Reshaping a nanobody against 7,8-dihydroneopterin aldolase

The surface this nanobody covers on 7,8-dihydroneopterin aldolase, from Actinomycetota, is formed mainly by two stretches of chain. One runs through a short helix and displays aromatic rings, while the other is a loop bearing prolines and a valine.

Target sequence: MQAMPDRVRLTGMRFSATHGVYDFERAQPQTFVVDVTCELLSRPDSDELATTLDYAELARVIAADVTGEPVNLIESLAERIARTCLRHPLVGAVEVTVHKPNAVMPVELTDITVTITRSRPA

Starting nanobody: QVQLVESGGGSAQPGGSLRLSCAVSGSITDEAFMGWFRQAPGKQRELVARISRSNGSTNYADSVKGRFTISRDNGWNTVYLQSNSLKPEDSAVYYCNVLDLNFRKRKSASYWGQGTQVTVSS

The predicted pose of the binder on its target:
């Protein structure tokens, strides 16, 4: 039986940002929601913060990614976030979902999401 | 050329109501979005409500849901914002907006009215 890695998940992080291909999107902030699941390379072996992934710091660096330089595609935003998460030495893989629920669309829909999974490069 | 003229602003007491109107002239596409933004001193302009010309779907800021209603006449010559249960934090200059989109070419044109002041006494 193969052991599954431990995971840390931050769900429903909400941000105001200007990602998108339209000029108006750069001028008018809209909501983006981010979910991140990080697969850990090792388990904490004590009850100390230094032995596990710091959730508050992870959220802070994700916020910086989302509120930083605008991108055209939410796929690109997801890639940026994945790369940032993988910089942490305890993170072996990450799943990132980016939501753009208030995007203007030619049809009515509830949400637009992109989900990517990335592992450390070879 | 698209022109937008707002009316209906003014003063209200907390709990009161105002009905804003925006007269729209000029040619806009069936894919256009029409709406209201507001801006208080020292704050960013924010979306209040938007309605899709193509399918009638609406989008509201969380801060106004249940209190404000966007609507239009049958010909899309006038867009309305019925603003009920007004609060002092609703005080702002309200701007009518038309976002005329071309989804296929990924182009947009944004048109703004001159703004109308809404003041809710504290």
């Amino acid at each position: 039986m193969q052991a599954m890695p431990d995971r840390v998940r931050l769900t429903g992080m909400r941000f105001s940002a200007t990602h998108g291909v339209y000029d108006f999107e750069r001028a008018q902030p809209q909501t983006f929601v981010v979910d991140v699941t990080c697969e850990l390379l090792s388990r904490p072996d004590s009850d100390e913060l230094a032995t596990t992934l710091d959730y508050a710091e992870l959220a802070r660096v994700i916020a910086a990614d989302v509120t930083g330089e605008p991108v055209n595609l939410i796929e690109s935003l997801a890639e940026r976030i994945a790369r940032t998460c993988l910089r942490h030495p305890l993170v072996g893989a990450v799943e990132v979902t980016v939501h753009k629920p208030n995007a203007v669309m030619p049809v009515e829909l509830t949400d637009i999401t992109v989900t990517i999974t990335r592992s450390r490069p070879a | 050329q698209v022109q937008l003229v707002e009316s209906g602003g003014g003063s209200a007491q907390p709990g009161g109501s105002l009905r804003l109107s925006c007269a729209v002239s000029g040619s806009i596409t069936d894919e256009a979005f029409m709406g209201w933004f507001r801006q208080a001193p020292g704050k960013q302009r924010e979306l209040v409500a938007r309605i899709s010309r193509s399918n009638g779907s609406t989008n509201y800021a969380d801060s106004v849901k249940g209190r404000f209603t966007i609507s239009r006449d049958n010909g899309w010559n006038t867009v309305y914002l019925q603003s009920n249960s007004l609060k002092p934090e609703d005080s702002a200059v309200y701007y009518c907006n038309v976002l005329d989109l071309n989804f296929r070419k990924r182009k947009s044109a944004s048109y703004w009215g001159q703004g109308t002041q809404v003041t809710v006494s504290s």

Structures and outcomes alike are computed, with every effect resting on a model's assessment of the interface and none on experiment. Numbering is sequential along each chain, not by an antibody scheme. Each step alters the nanobody and is compared with the running best, whose sequence carries forward unless the variant does better.

Step 1. Binder Asn59 in CDR2 grazes target Asn102, and Arg106 in CDR3 grazes target Val21 and Tyr22. What do N59H and R106F do?

Result: Computed binding goes up, and both replacements are kept. His59 settles against target Asn102 and Phe106 against target Val21 and Tyr22, though framework Trp112 leaves target Gln28. Rings probably cover these surfaces better, but the credit cannot be divided.

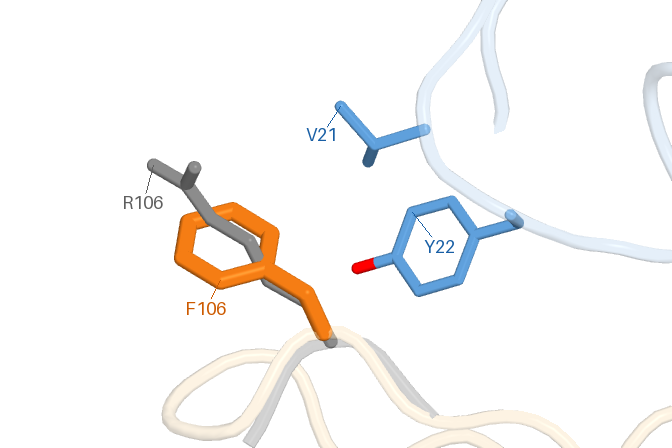
R106F beside target Val21 and Tyr22, with the old side chain gray, the new one orange and the target's residues blue. Dashes in these pictures mark polar contacts in a single prediction; the text counts only contacts that most of the models share.

Step 2. Binder Ser108 in CDR3 lies lightly against target Tyr22, Asp23 and Phe24. What follows from S108G?

Result: The design is more likely to bind, by the model, and becomes the running best. Gly108 has no lasting contact, but framework Gln44 now reaches target Ser16 and Pro29, and the backbone of binder Arg45 hydrogen-bonds to target Gln28. Removing the side chain may let the nanobody seat more closely.

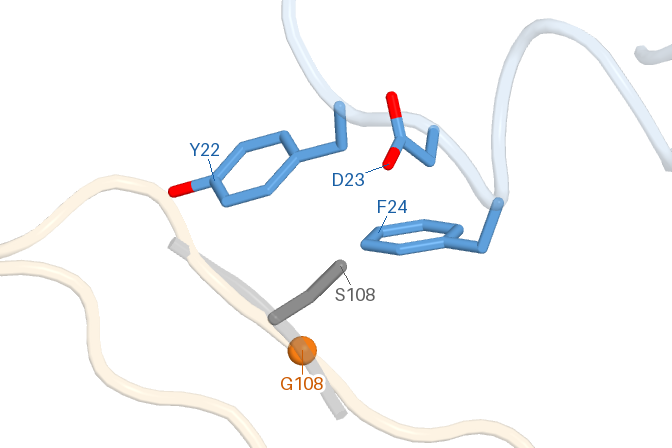
S108G with target Tyr22, Asp23 and Phe24.

Step 3. Binder Phe33 in CDR1 rests on target Val104 and Met105, and Leu99 in CDR3 on target Phe24 and Val104. How do F33L and L99I fare?

Result: Computed binding goes down sharply. The pose shifts: Leu33 trades target Met105 for Phe24, Ile99 loses target Val104, and the framework contacts gained in step 2 vanish. Both new residues are hydrophobic, so shape is the likely problem.

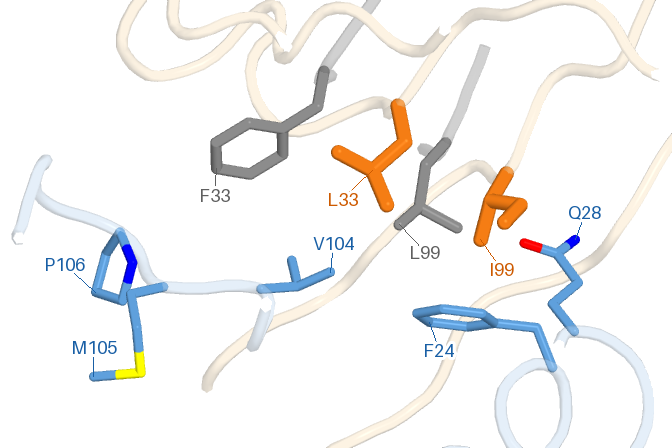
F33L and L99I with target Phe24, Gln28, Val104, Met105 and Pro106.

Step 4. Binder Phe103 in CDR3 covers target Val104, Met105 and Pro106. What is the effect of F103L?

Result: By the model, the variant is far less likely to bind. Leu103 touches target Tyr22 and Pro106 but neither Val104 nor Met105, and binder Leu99 and Arg45 also lose contacts. In these surroundings, leucine seems unable to fill the ring's place.

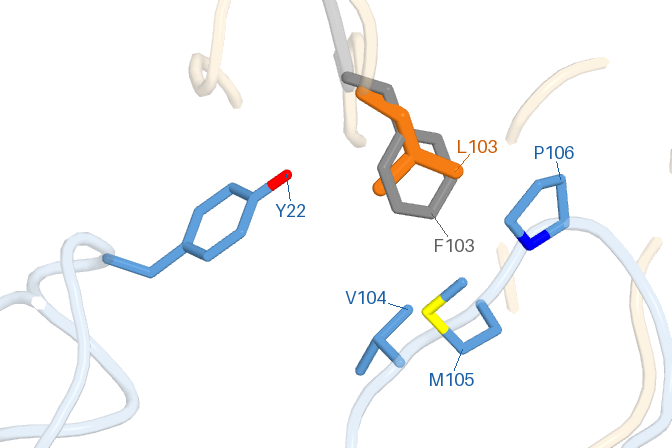
F103L with target Tyr22, Val104, Met105 and Pro106.

Step 5. Binder Arg50 in CDR2 hydrogen-bonds to the backbone of target Asn102 and leans on target Val104. What if R50Y accompanies F103L, which removes the ring over target Val104 to Pro106?

Result: Computed binding drops a long way, and the model cannot place the nanobody reliably. Tyrosine may be unable to reproduce arginine's bond, but F103L is already costly alone.

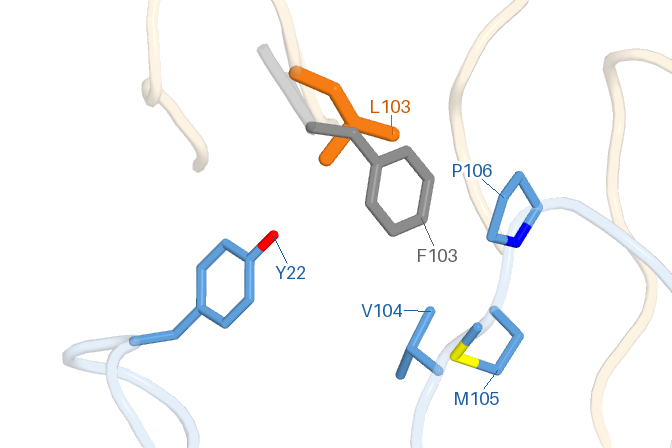
F103L overlaid on the earlier pose, with target Tyr22, Val104, Met105 and Pro106.

Step 6. Binder Leu99 touches target Phe24 and Val104, and Phe103 shares that valine. What comes of L99E with F103L?

Result: This design is much less likely to bind, by the model, and its placement is uncertain. Burying a charge between nonpolar residues is probably expensive, although F103L again clouds the blame.

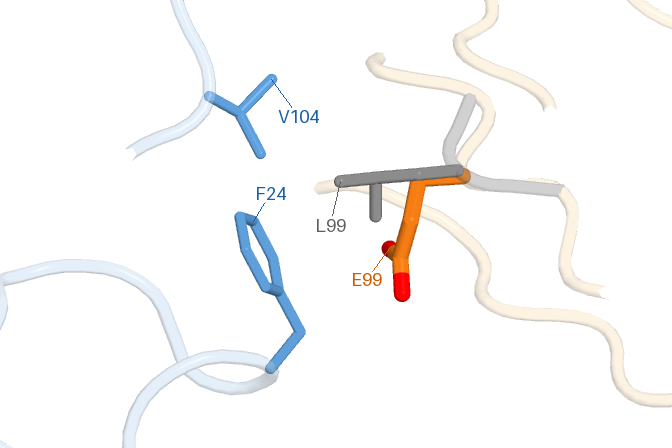
L99E overlaid on the earlier pose, with target Phe24 and Val104.

Step 7. In the binder's CDR2, Ser52 has no regular contact, Thr58 brushes target Glu108, and His59 hydrogen-bonds to target Asn102 and the Pro101 backbone. Binder Phe106 lies on target Val21 and Tyr22. What do S52F, T58I, H59N and F106Y do together?

Result: Computed binding goes down steeply, with no dependable pose. Losing the histidine's bonds or adding bulk to CDR2 could be responsible, but the four replacements cannot be separated.

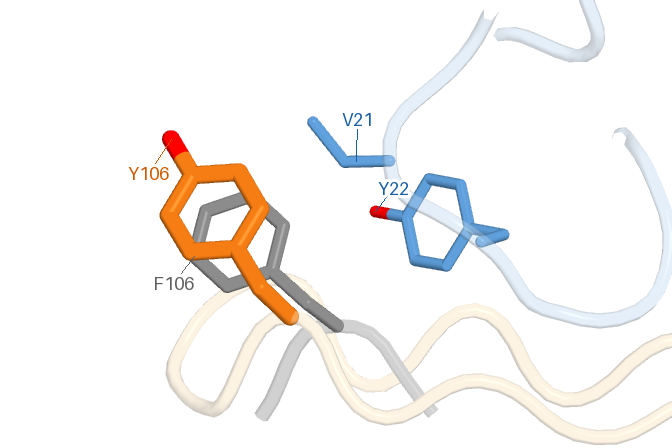
F106Y with target Val21 and Tyr22.

Step 8. Binder Asn55 in CDR2 hydrogen-bonds to the backbone of target Pro106. Where does N55G lead?

Result: The model rates it far less likely to bind. Gly55 makes no stable contact, and binder Leu99 slips off target Val104. The asparagine's bond probably helps anchor CDR2, and glycine may also loosen the loop.

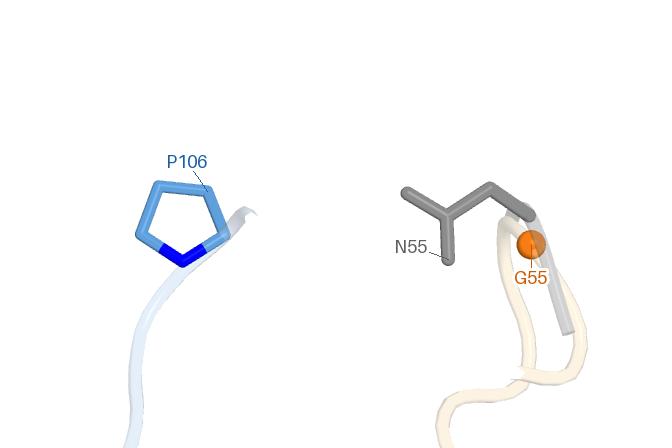
N55G with target Pro106.

Step 9. Binder His59 bonds to target Pro101 and Asn102, while the binder's own Asn102, in CDR3, has no steady partner. What happens with H59N and N102D?

Result: There is a large fall in computed binding. Asn59 only skims target Asn102, Asp102 stays out of contact, and binder Arg45 and Leu99 lose some packing. Asparagine is probably too short to stand in for histidine, though the added charge may also matter.

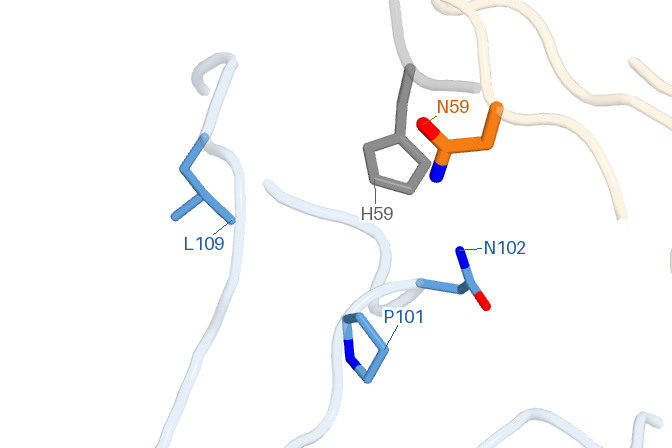
H59N with target Pro101, Asn102 and Leu109.

Step 10. Binder Arg50 meets target Asn102 and Val104, and Phe103 covers target Val104 to Pro106. How does the pair R50D and F103R fare?

Result: It is far less likely to bind, by the model, and no trustworthy pose emerges. Aspartate lacks arginine's reach and hydrogen-bond donors, while Arg103 brings charge to a nonpolar patch. Either could explain the loss.

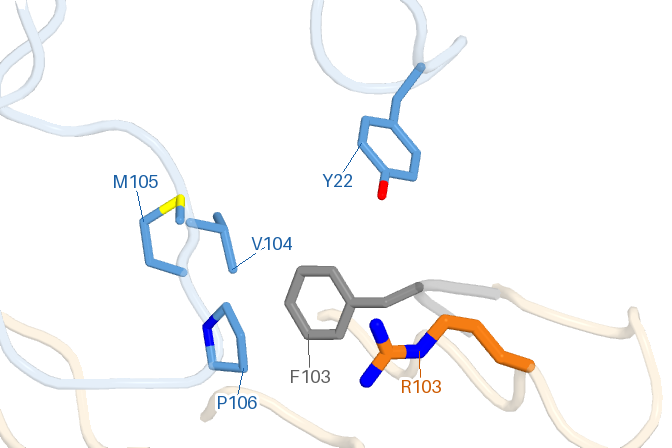
F103R overlaid on the earlier pose, with target Tyr22, Val104, Met105 and Pro106.

Step 11. Binder Leu101 in CDR3 contacts target Tyr22, Phe24 and Val104, next to Phe103 on target Val104 to Pro106. What comes of L101A with F103L?

Result: Computed binding goes up, giving a new running best. Ala101 only brushes target Phe24, while Leu103 spans target Tyr22, Phe24, Val104 and Pro106. Binder Phe106 and Gly108 form backbone hydrogen bonds with target Asp23, and Lys107 rests against it. Only L101A distinguishes this from step 4, so the alanine probably frees room for Leu103 and lets the loop settle.

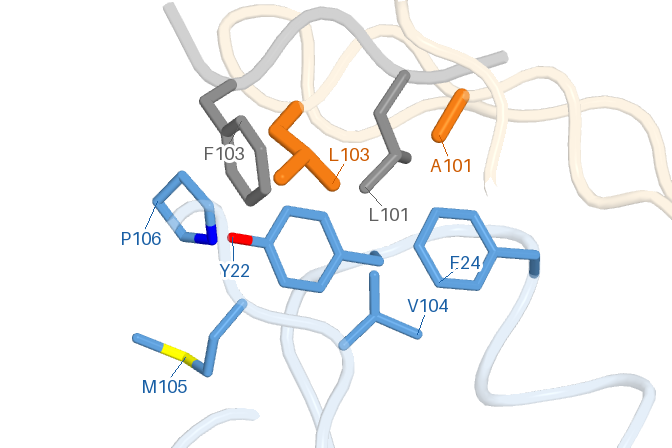
F103L and L101A with target Tyr22, Phe24, Val104, Met105 and Pro106.

Step 12. Binder Thr58 grazes target Glu108, and Leu103 sits among target Tyr22, Phe24, Val104 and Pro106. What do T58R and L103R do?

Result: Computed binding goes down heavily, and the pose is unresolved. As in step 10, a charge at position 103 probably suits the hydrophobic site poorly, although T58R may contribute.

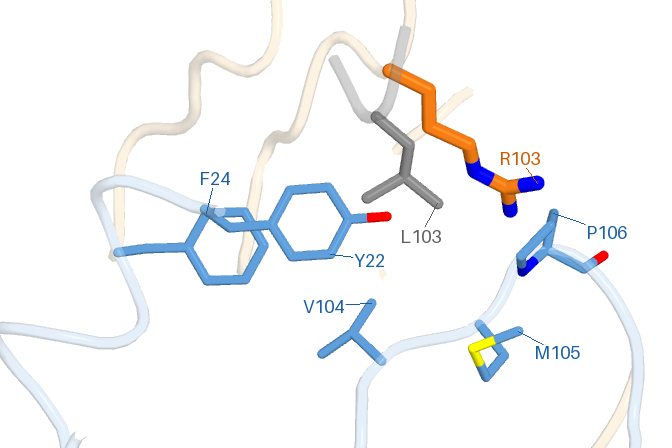
L103R overlaid on the earlier pose, with target Tyr22, Phe24, Val104, Met105 and Pro106.

Step 13. Binder Met34 in CDR1, Ser52 in CDR2, and Asp100 and Ser110 in CDR3 all lack steady target contacts. What follows from M34L, S52N, D100L and S110L?

Result: By the model, the design is more likely to bind, and all four carry forward. Asn52 hydrogen-bonds to the backbone of target Pro106, Leu110 meets target Phe24, and binder His59 adds a bond to target Glu108. Leu34 and Leu100 remain out of contact. The new contacts plausibly explain the gain, but no replacement is tested alone.

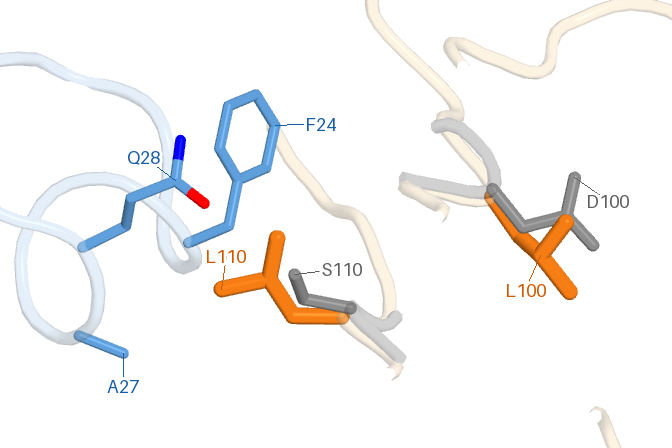
S110L and D100L with target Phe24, Ala27 and Gln28.

Step 14. Binder Leu103 now touches target Tyr22, Phe24 and Pro106, while Phe106 covers target Val21 and Tyr22 and bonds through its backbone to Asp23. What is the effect of L103Y and F106A?

Result: Computed binding falls steeply, leaving no reliable placement. Tyrosine may crowd the leucine's site, and alanine gives up a broad nonpolar face.

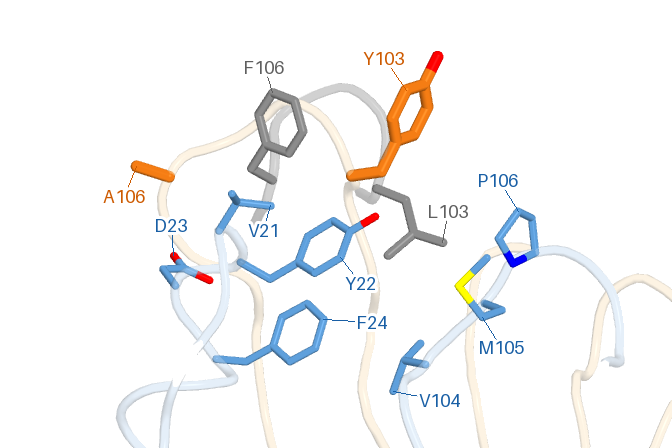
L103Y and F106A overlaid on the earlier pose, with target Val21 to Phe24 and Val104 to Pro106.

Step 15. Binder His59 bonds to target Pro101, Asn102 and Glu108, and Phe106 lies on target Val21 and Tyr22. How do H59Q and F106R fare?

Result: The variant is much less likely to bind, by the model. Of those three bonds, Gln59 keeps only the one to Pro101, while Arg106 preserves the ring's contacts. New bonds appear elsewhere, but binder Asn52 loses its bond, and Phe33 and Arg50 lose packing. A disturbed hold on the target's proline-bearing loop is the likely cause.

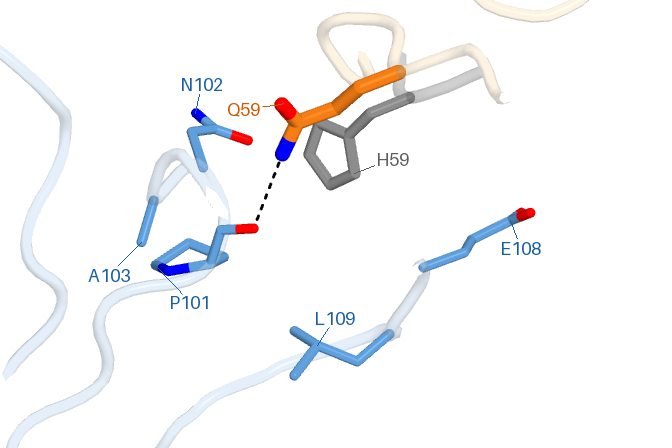
H59Q with target Pro101, Asn102, Ala103, Glu108 and Leu109.

Step 16. Starting again from binder His59 on target Pro101, Asn102 and Glu108, and Phe106 on target Val21 and Tyr22, what do H59Y and F106Y do?

Result: Computed binding goes down by a wide margin. Tyr106 retains the old contacts, but Tyr59 holds only target Asn102. Despite gains elsewhere, binder Asn52 and Asn55 both release target Pro106. The larger ring at 59 may displace CDR2, though its effect is not isolated.

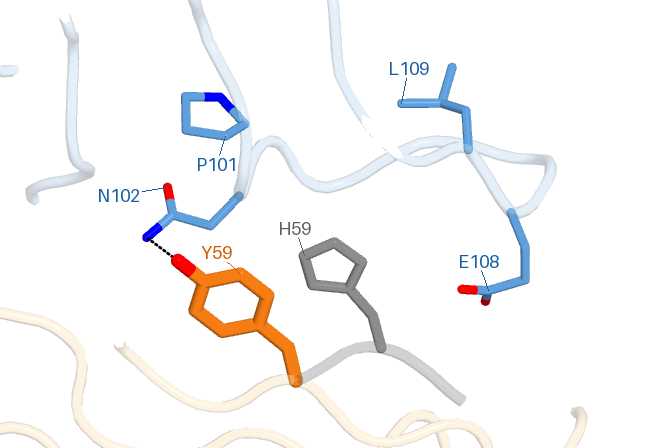
H59Y with target Pro101, Asn102, Glu108 and Leu109.

The overall best is the design from step 13. It has a confidently modelled interface and is far more likely to bind, by the model, than the starting nanobody.

Final nanobody: QVQLVESGGGSAQPGGSLRLSCAVSGSITDEAFLGWFRQAPGKQRELVARINRSNGSTHYADSVKGRFTISRDNGWNTVYLQSNSLKPEDSAVYYCNVLLANLRKFKGALYWGQGTQVTVSS

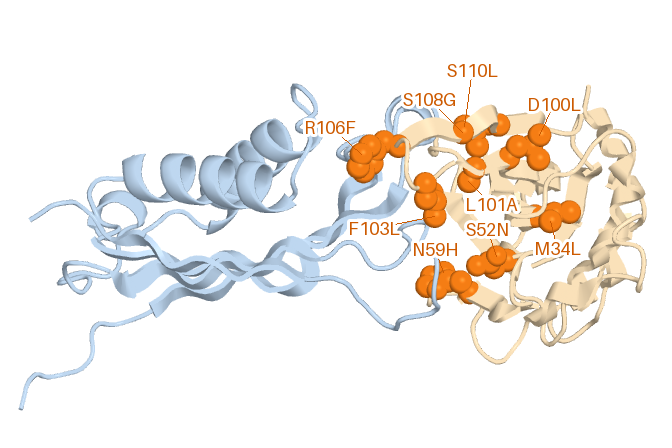
The final complex, with the target pale blue, the binder pale orange and side chains that differ from the start as orange spheres.

The predictions favor nonpolar side chains of matching shape over target Tyr22, Phe24 and Val104 to Pro106, supplied by binder Phe33, Leu99, Leu103 and Leu110. Leucine at 103 is favored when paired with a small alanine at 101. Binder Phe106 covers target Val21 and Tyr22, and with Gly108 offers backbone hydrogen bonds to target Asp23. In CDR2, the model prefers polar partners for the target's loop: Arg50 for the Asn102 backbone, Asn52 and Asn55 for the Pro106 backbone, and His59 for Pro101, Asn102 and Glu108.

The predictions argue against removing binder Asn55 or placing Leu103 beside Leu101. With less certainty, since these replacements come in combinations, they also disfavor charge at 99 or 103, reshaping Phe33 and Leu99, and replacing Arg50 or His59.